# Nanobody variants against a STAS domain-containing protein

The surface covered by the binder comprised helices and neighbouring loops, with nonpolar side chains lying among polar and charged ones. It belonged to a STAS domain-containing protein from Actinomycetes, and the binder was a 117-residue nanobody. No variant was made or assayed; all structures and binding effects were predicted.

Target sequence: MNTITTLNGTTATITVRGDIDFDTLPPLRAATDVLPAHVTGLLWDLNHTLFMDIAGLHLLFAPTPPDRPDRRVTVTGLRPQPLRLLRLAAETNPAAFPLDRLLCGSR

Starting nanobody sequence: EVQLVESGGGLVQPGGSLTLSCAASGFTFSLYDMAWYRQAPGKKRELVAYITDGGLASYMKSVKGRFTISRDNAKNSVYLQMNSLRAEDTAVYYCAALPTETGRSYWGQGTLVTVSS

Folding the sequences together gives this model.
Amino acid sequence: MNTITTLNGTTATITVRGDIDFDTLPPLRAATDVLPAHVTGLLWDLNHTLFMDIAGLHLLFAPTPPDRPDRRVTVTGLRPQPLRLLRLAAETNPAAFPLDRLLCGSR
Amino acid sequence: EVQLVESGGGLVQPGGSLTLSCAASGFTFSLYDMAWYRQAPGKKRELVAYITDGGLASYMKSVKGRFTISRDNAKNSVYLQMNSLRAEDTAVYYCAALPTETGRSYWGQGTLVTVSS
Repeated sequence: MNTITTLNGTTATITVRGDIDFDTLPPLRAATDVLPAHVTGLLWDLNHTLFMDIAGLHLLFAPTPPDRPDRRVTVTGLRPQPLRLLRLAAETNPAAFPLDRLLCGSR
Repeated sequence: EVQLVESGGGLVQPGGSLTLSCAASGFTFSLYDMAWYRQAPGKKRELVAYITDGGLASYMKSVKGRFTISRDNAKNSVYLQMNSLRAEDTAVYYCAALPTETGRSYWGQGTLVTVSS
């Protein structure tokens, strides 16, 4: 698993190549931790992520820790399995998994 | 008619083990992702384990390493092996079938697991 980060204005795009699971979460969190303070938007590009673990929900929906800037998190390039998992989570607990907010920037 | 029938629930002591089974009928089982959910009294239903139509398994953090989801497409069945059970695992466990294409999800009636000394 590797990542490529690009900046465009106040939006950072993190492109993930590989699976999102318990082993890959720490380097993915580290990629967000190093983003400049002026970045207010974070876009996950998951076009190369074929599998996402349930633990990946913590990556996409976790609240921002108090010592880091709040950012609007969105996702693009959802492959079939990650999309199914996100729909499943949102169906059963929409307050914890506001999928419509996550998908808002995916057009 | 789609049916998902869970079995294997019961009363077990902390540290014990149970195997849940879910027998499926009325749809092409091999084309569905399968999942186990649970609902404790007064709480919302939560996703416990998920297995793709191709057999890739996923777990919630609190059960990873203790629970194993598996499927047998020849028997149209999905299983949940639960080891090292804790009191917080007490819930009604539901089997769910999730289409890989457009369509609706299907739910079983649930099986009660009680972990108590």

Residues were numbered sequentially along each chain, without an antibody numbering scheme. Each round mutated the working design, the best nanobody up to that point.

## Round 1: Y59N, L98W and T100Q

Y59N shortened a CDR2 side chain, while L98W and T100Q enlarged two in CDR3. The starting nanobody had no reliable pose, so the original contacts were unknown. Set against it, the variant showed inferior predicted binding. It also lacked a dependable pose, leaving the loss unexplained.

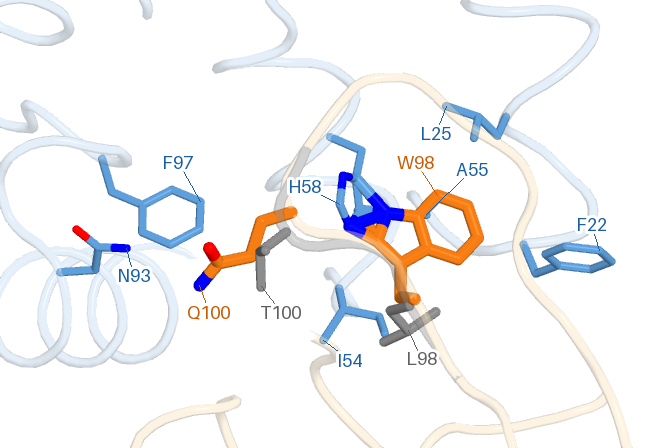
L98W and T100Q near target I54, H58 and F97, with the old binder overlaid on the new pose, old side chains gray, new ones orange and target residues blue. Each close-up shows one of several predicted models, with close polar atoms joined by dashes; the description keeps to bonds found in a majority of the models.

## Round 2: Y50A

Y50A removed a CDR2 aromatic ring whose partners were undefined. The computed consequence for complex formation was a loss, and tyrosine was kept. Neither pose was certain enough to suggest why.

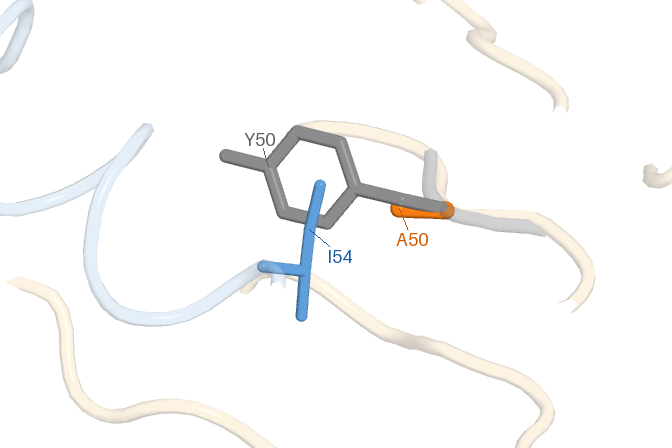
Y50A near target I54, with the old binder overlaid on the new pose.

## Round 3: D33Y, P99D and T100L

D33Y removed a charge from CDR1, while P99D and T100L added a charge and a nonpolar group to CDR3, all at positions without assignable contacts. The model indicated a weakened interface. Placement stayed uncertain, and the starting sequence remained the working design.

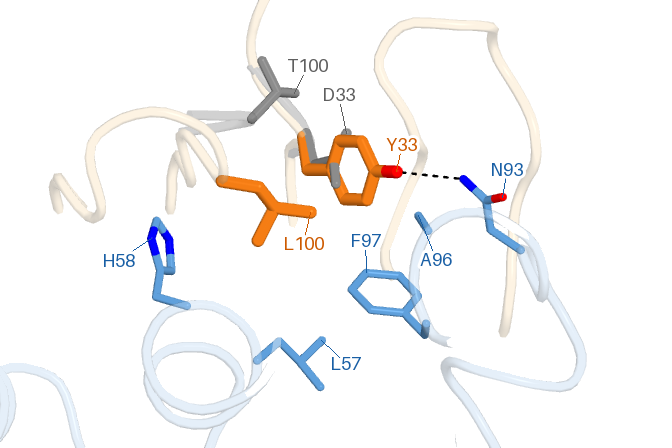
D33Y and T100L near target L57, N93 and F97, with the old binder overlaid on the new pose.

## Round 4: L56R, A57P and L98I

L56R and A57P in CDR2 accompanied L98I in CDR3, replacing nonpolar residues with no established partners. With these in place, the nanobody was predicted to bind far better, and it became the working design.

A well-defined pose emerged. Binder R56 formed a salt bridge with target D19 and lay against target F51, which binder P57 grazed, while binder I98 met target L88. Charge pairing and a loop stiffened by proline may have helped, but the contributions were not separated.

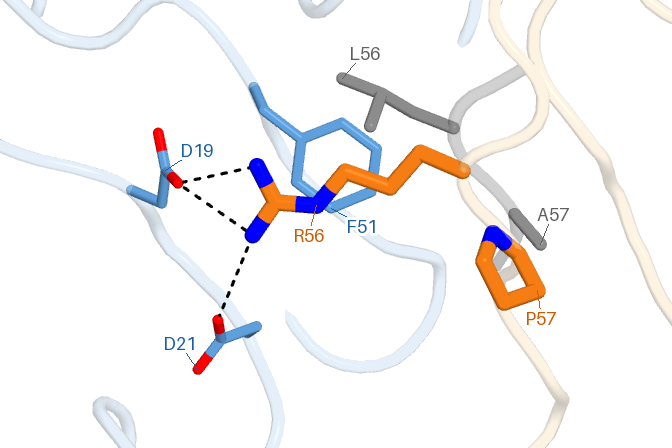
L56R and A57P beside target D19, D21 and F51.

## Round 5: Y50Q, R56K and I98W

Y50Q replaced a tyrosine that hydrogen-bonded to target Q81 and rested on L85 and L88. R56K altered the partner of target D19 and F51, and I98W a partner of target L88. Against the working design, modelled binding was far inferior.

Binder K56 preserved the salt bridge and W98 additionally reached target E91, but binder Q50 made only glancing contacts and binder S58 lost its hold on target I54. Removing the ring possibly loosened this region, although no mutation was isolated.

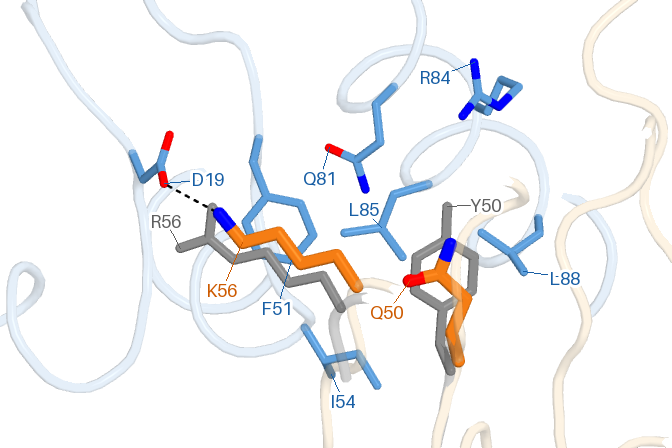
Y50Q and R56K with target D19, F51, Q81, L85 and L88.

## Round 6: R56Y, S58Y and Y59D

R56Y removed the charge paired with target D19. S58Y replaced a serine that fitted against target D53 and I54 and hydrogen-bonded to the I54 backbone, and Y59D replaced a ring that brushed target I54 and A55. The predicted consequence was a large loss in complex formation. The variant could not be placed reliably, perhaps through lost charge pairing, crowding at binder position 58, or both.

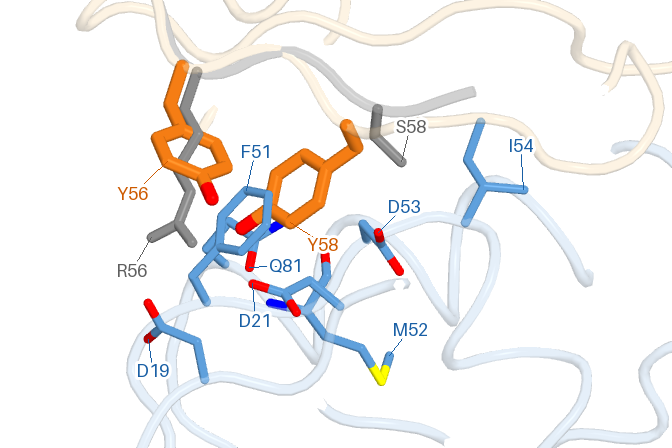
S58Y and R56Y overlaid on the earlier pose near target D19, F51, D53 and I54.

## Round 7: T52V, R56F and T100L

T52V, R56F and T100L made three polar positions hydrophobic. The old residues had respectively skimmed target F51 and Q81, paired with target D19, and leaned on target R84. The model reported a greatly weakened interface, with no trustworthy pose. Phenylalanine cannot form a salt bridge, offering one possible cause.

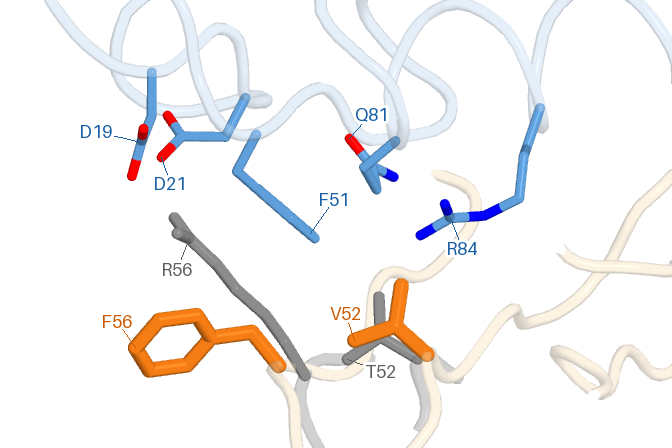
R56F and T52V with target D19, F51, Q81 and R84.

## Round 8: S58K, Y59F and T100G

S58K lengthened the residue bonded to target I54, Y59F removed the neighbouring hydroxyl, and T100G deleted a side chain touching target R84. With these mutations, the nanobody was expected to bind far worse. Its placement became uncertain; lysine may have been too long for the serine's site.

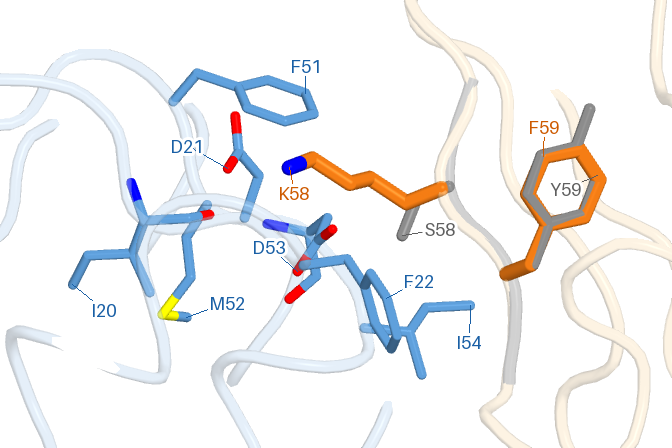
S58K and Y59F overlaid on the earlier pose near target F22, D53 and I54.

## Round 9: S58M

S58M alone replaced the serine nestled against target D53 and I54. Compared with the working design, predicted binding proved far inferior. No credible pose remained, suggesting that this close approach to the target backbone could not accommodate a long side chain.

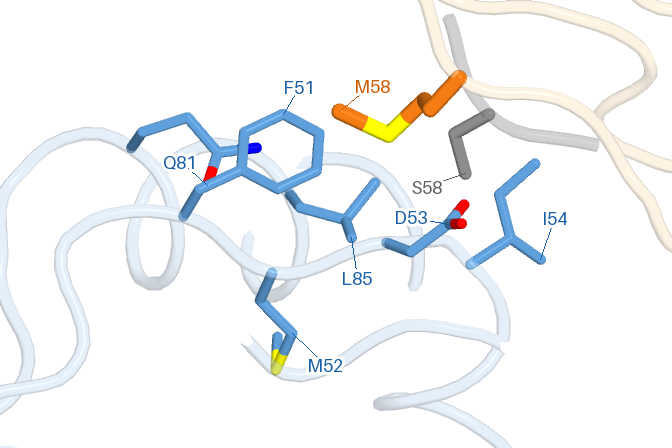
S58M with target F51, M52, D53 and I54.

## Round 10: D33Y, Y50F and Y59M

D33Y removed a carboxylate paired with target R84, Y50F stripped the hydroxyl from a partner of target Q81, and Y59M altered a marginal contact with target I54 and A55. The computed effect on complex formation was a loss.

Binder Y33 lay against target Q81 and R84, binder F50 contacted target I54, Q81 and L88, and binder M59 stayed peripheral. Packing apparently did not compensate for the missing salt bridge and hydrogen bond.

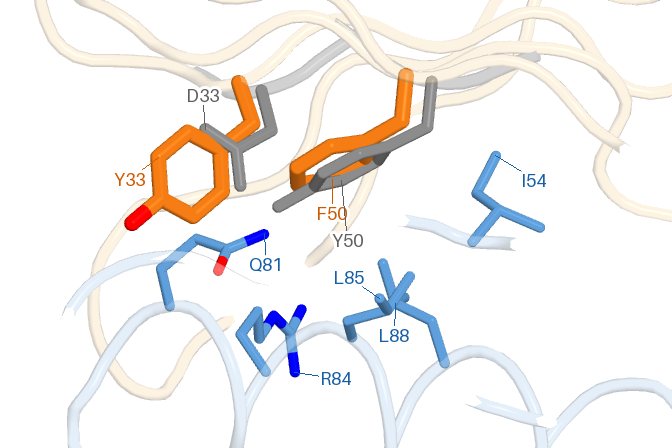
Y50F and D33Y with target I54, Q81, R84 and L88.

## Round 11: D33Q, T52N and Y59F

D33Q neutralized the partner of target R84, while T52N and Y59F changed light contacts near target F51 and I54, respectively. According to the model, the interface weakened sharply. Loss of the salt bridge was a plausible contributor, but there was no reliable pose to confirm it.

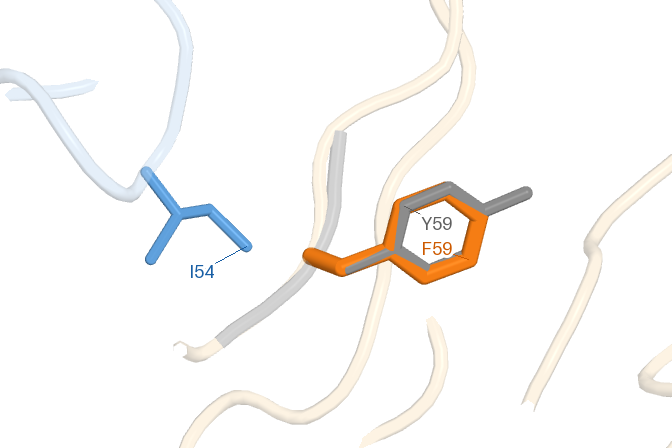
Y59F overlaid on the earlier pose beside target I54.

## Round 12: Y59V

Y59V put a compact, branched side chain where tyrosine had grazed target I54 and A55. With valine in place, the nanobody was predicted to bind better, and the mutation was carried forward. Valine scarcely reached target I54, but binder T52 settled against target Q81, so the benefit may have been indirect.

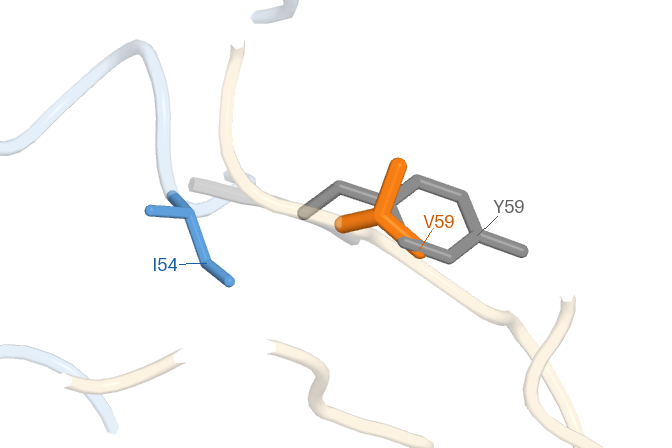
Y59V beside target I54.

## Round 13: Y50D

Y50D replaced the ring that covered target I54, L85 and L88 and hydrogen-bonded to Q81. Relative to the working design, computed binding was far inferior. The pose became indeterminate, probably because a short, charged side chain could not cover this hydrophobic patch and would be costly to bury.

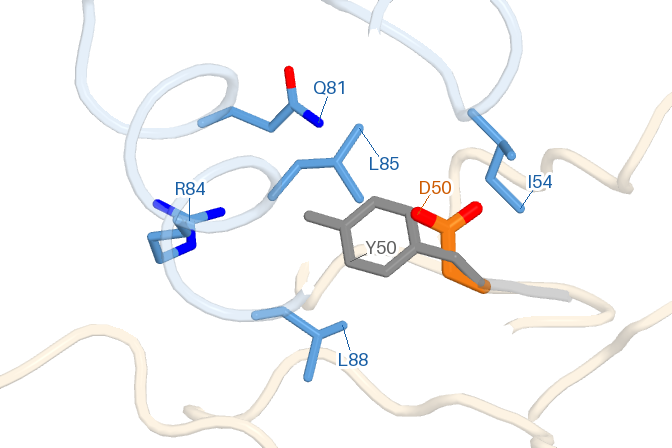
Y50D overlaid on the earlier pose near target I54, Q81, L85 and L88.

## Round 14: S58A

S58A removed only the hydroxyl from the serine bonded to the target I54 backbone. The consequence for modelled complex formation was a large loss. Alanine still touched target D53 but lost I54, and binder Y50 lost its hydrogen bond to target Q81. Small size therefore seemed insufficient without the hydroxyl.

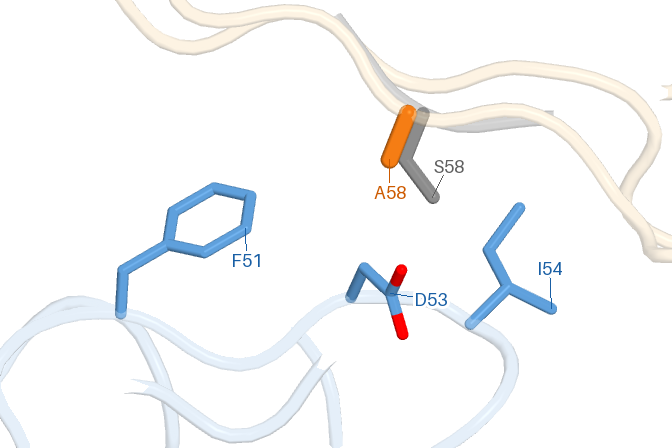
S58A with target F51, D53 and I54.

## Round 15: Y50W

Y50W enlarged the aromatic residue seated among target I54, Q81, L85 and L88. The model described a much weaker interface. Tryptophan contacted target R84, L85 and L88 without bonding to Q81, and binder S58 disengaged from target I54. The larger ring probably displaced the neighbouring part of CDR2.

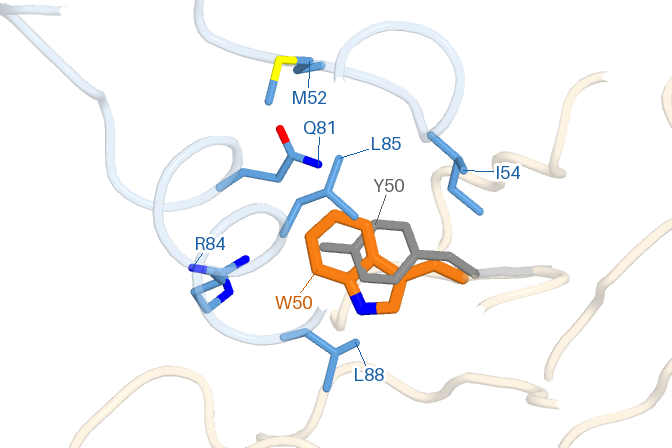
Y50W with target I54, Q81, R84, L85 and L88.

## Round 16: I98W

I98W enlarged the CDR3 residue resting on target L88. Carrying this mutation, the nanobody was expected to bind better, and it became the working design.

Tryptophan spanned target L88 and E91, and binder D53 gained a salt bridge with target R84, although binder Y37 lost its packing against L88. The broad ring likely covered more of the helix. Its presence in rounds 1 and 5 showed that a losing combination could contain a residue useful in another context.

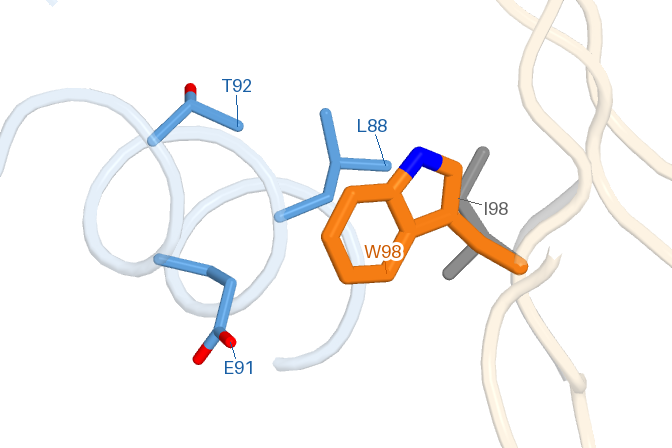
I98W with target L88, E91 and T92.

## Round 17: Y50F, D53E and T100S

Y50F removed the hydroxyl facing target Q81, while D53E and T100S conservatively changed two binder residues contacting target R84. Set against the working design, the variant had far inferior predicted binding.

Binder F50 kept its hydrophobic contacts and E53 its salt bridge, but the bond to target Q81 vanished and binder S100 hardly reached target R84. As in round 10, this implicated the tyrosine hydroxyl without isolating it.

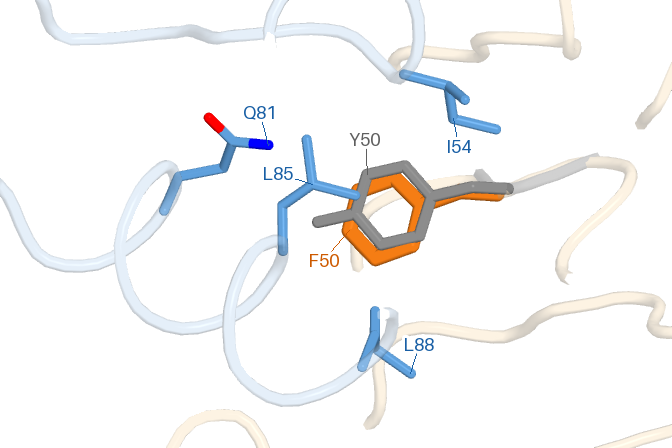
Y50F with target I54, Q81, L85 and L88.

## Round 18: T52Q

T52Q lengthened a residue lying against target F51 and Q81. The predicted result for complex formation was a loss. Glutamine kept only the Q81 contact, and binder D53 lost its salt bridge with target R84. Compact threonine apparently fitted better, despite the variant's new framework contacts with target A89 and T92.

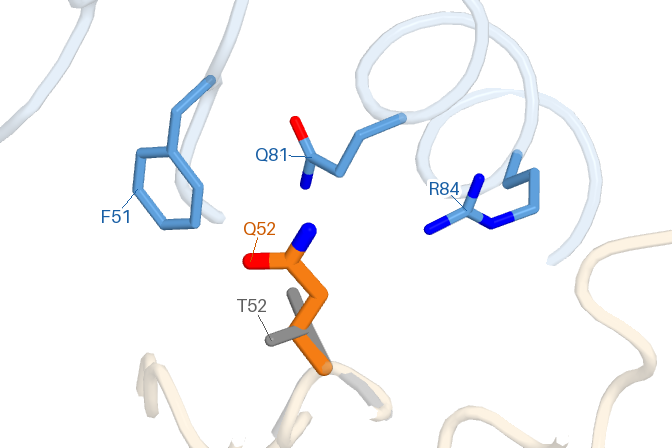
T52Q with target F51, Q81 and R84.

## The design carrying L56R, A57P, Y59V and L98W

The best design combined the mutations kept in rounds 4, 12 and 16. It had a confidently modelled interface and far better predicted binding than the start.

Final nanobody sequence: EVQLVESGGGLVQPGGSLTLSCAASGFTFSLYDMAWYRQAPGKKRELVAYITDGGRPSVMKSVKGRFTISRDNAKNSVYLQMNSLRAEDTAVYYCAAWPTETGRSYWGQGTLVTVSS

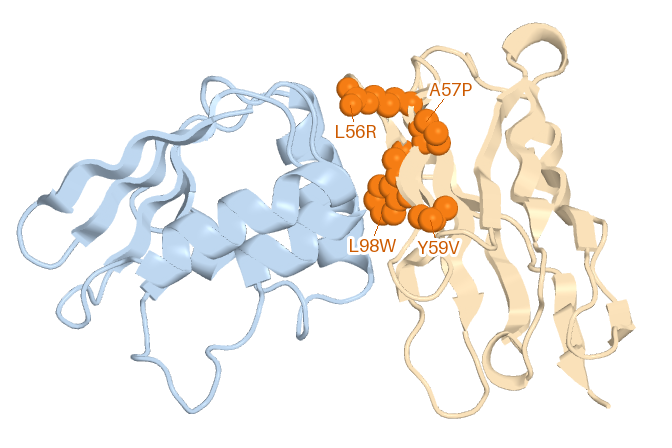
The whole final complex, with the target pale blue, the binder pale orange and side chains differing from the start as orange spheres.

## What the predictions favored

The predictions favored hydrophobic coverage secured by well-placed hydrogen bonds. Binder Y50 covered target I54, L85 and L88 while bonding to Q81, and binder S58 offered a small polar side chain to the I54 backbone. Tryptophan suited binder position 98, over target L88 and E91, whereas compact threonine and valine suited positions 52 and 59. Framework residues Y37, L47, K64 and W107 extended the coverage across target F22, I54, L88 and T92.

Around this patch, the favored charges complemented the target's: binder R56, followed by proline, faced target D19, and binder D33 and D53 faced target R84, which binder T100 also touched. Evidence for these residues came from modelled contacts and combined mutations only.

The predictions argued against lengthening binder position 58 or removing its hydroxyl, against shrinking, charging or enlarging the ring at 50, and against glutamine at 52. More tentatively, they disfavored removing the hydroxyl at 50 or the charges at 33 and 56.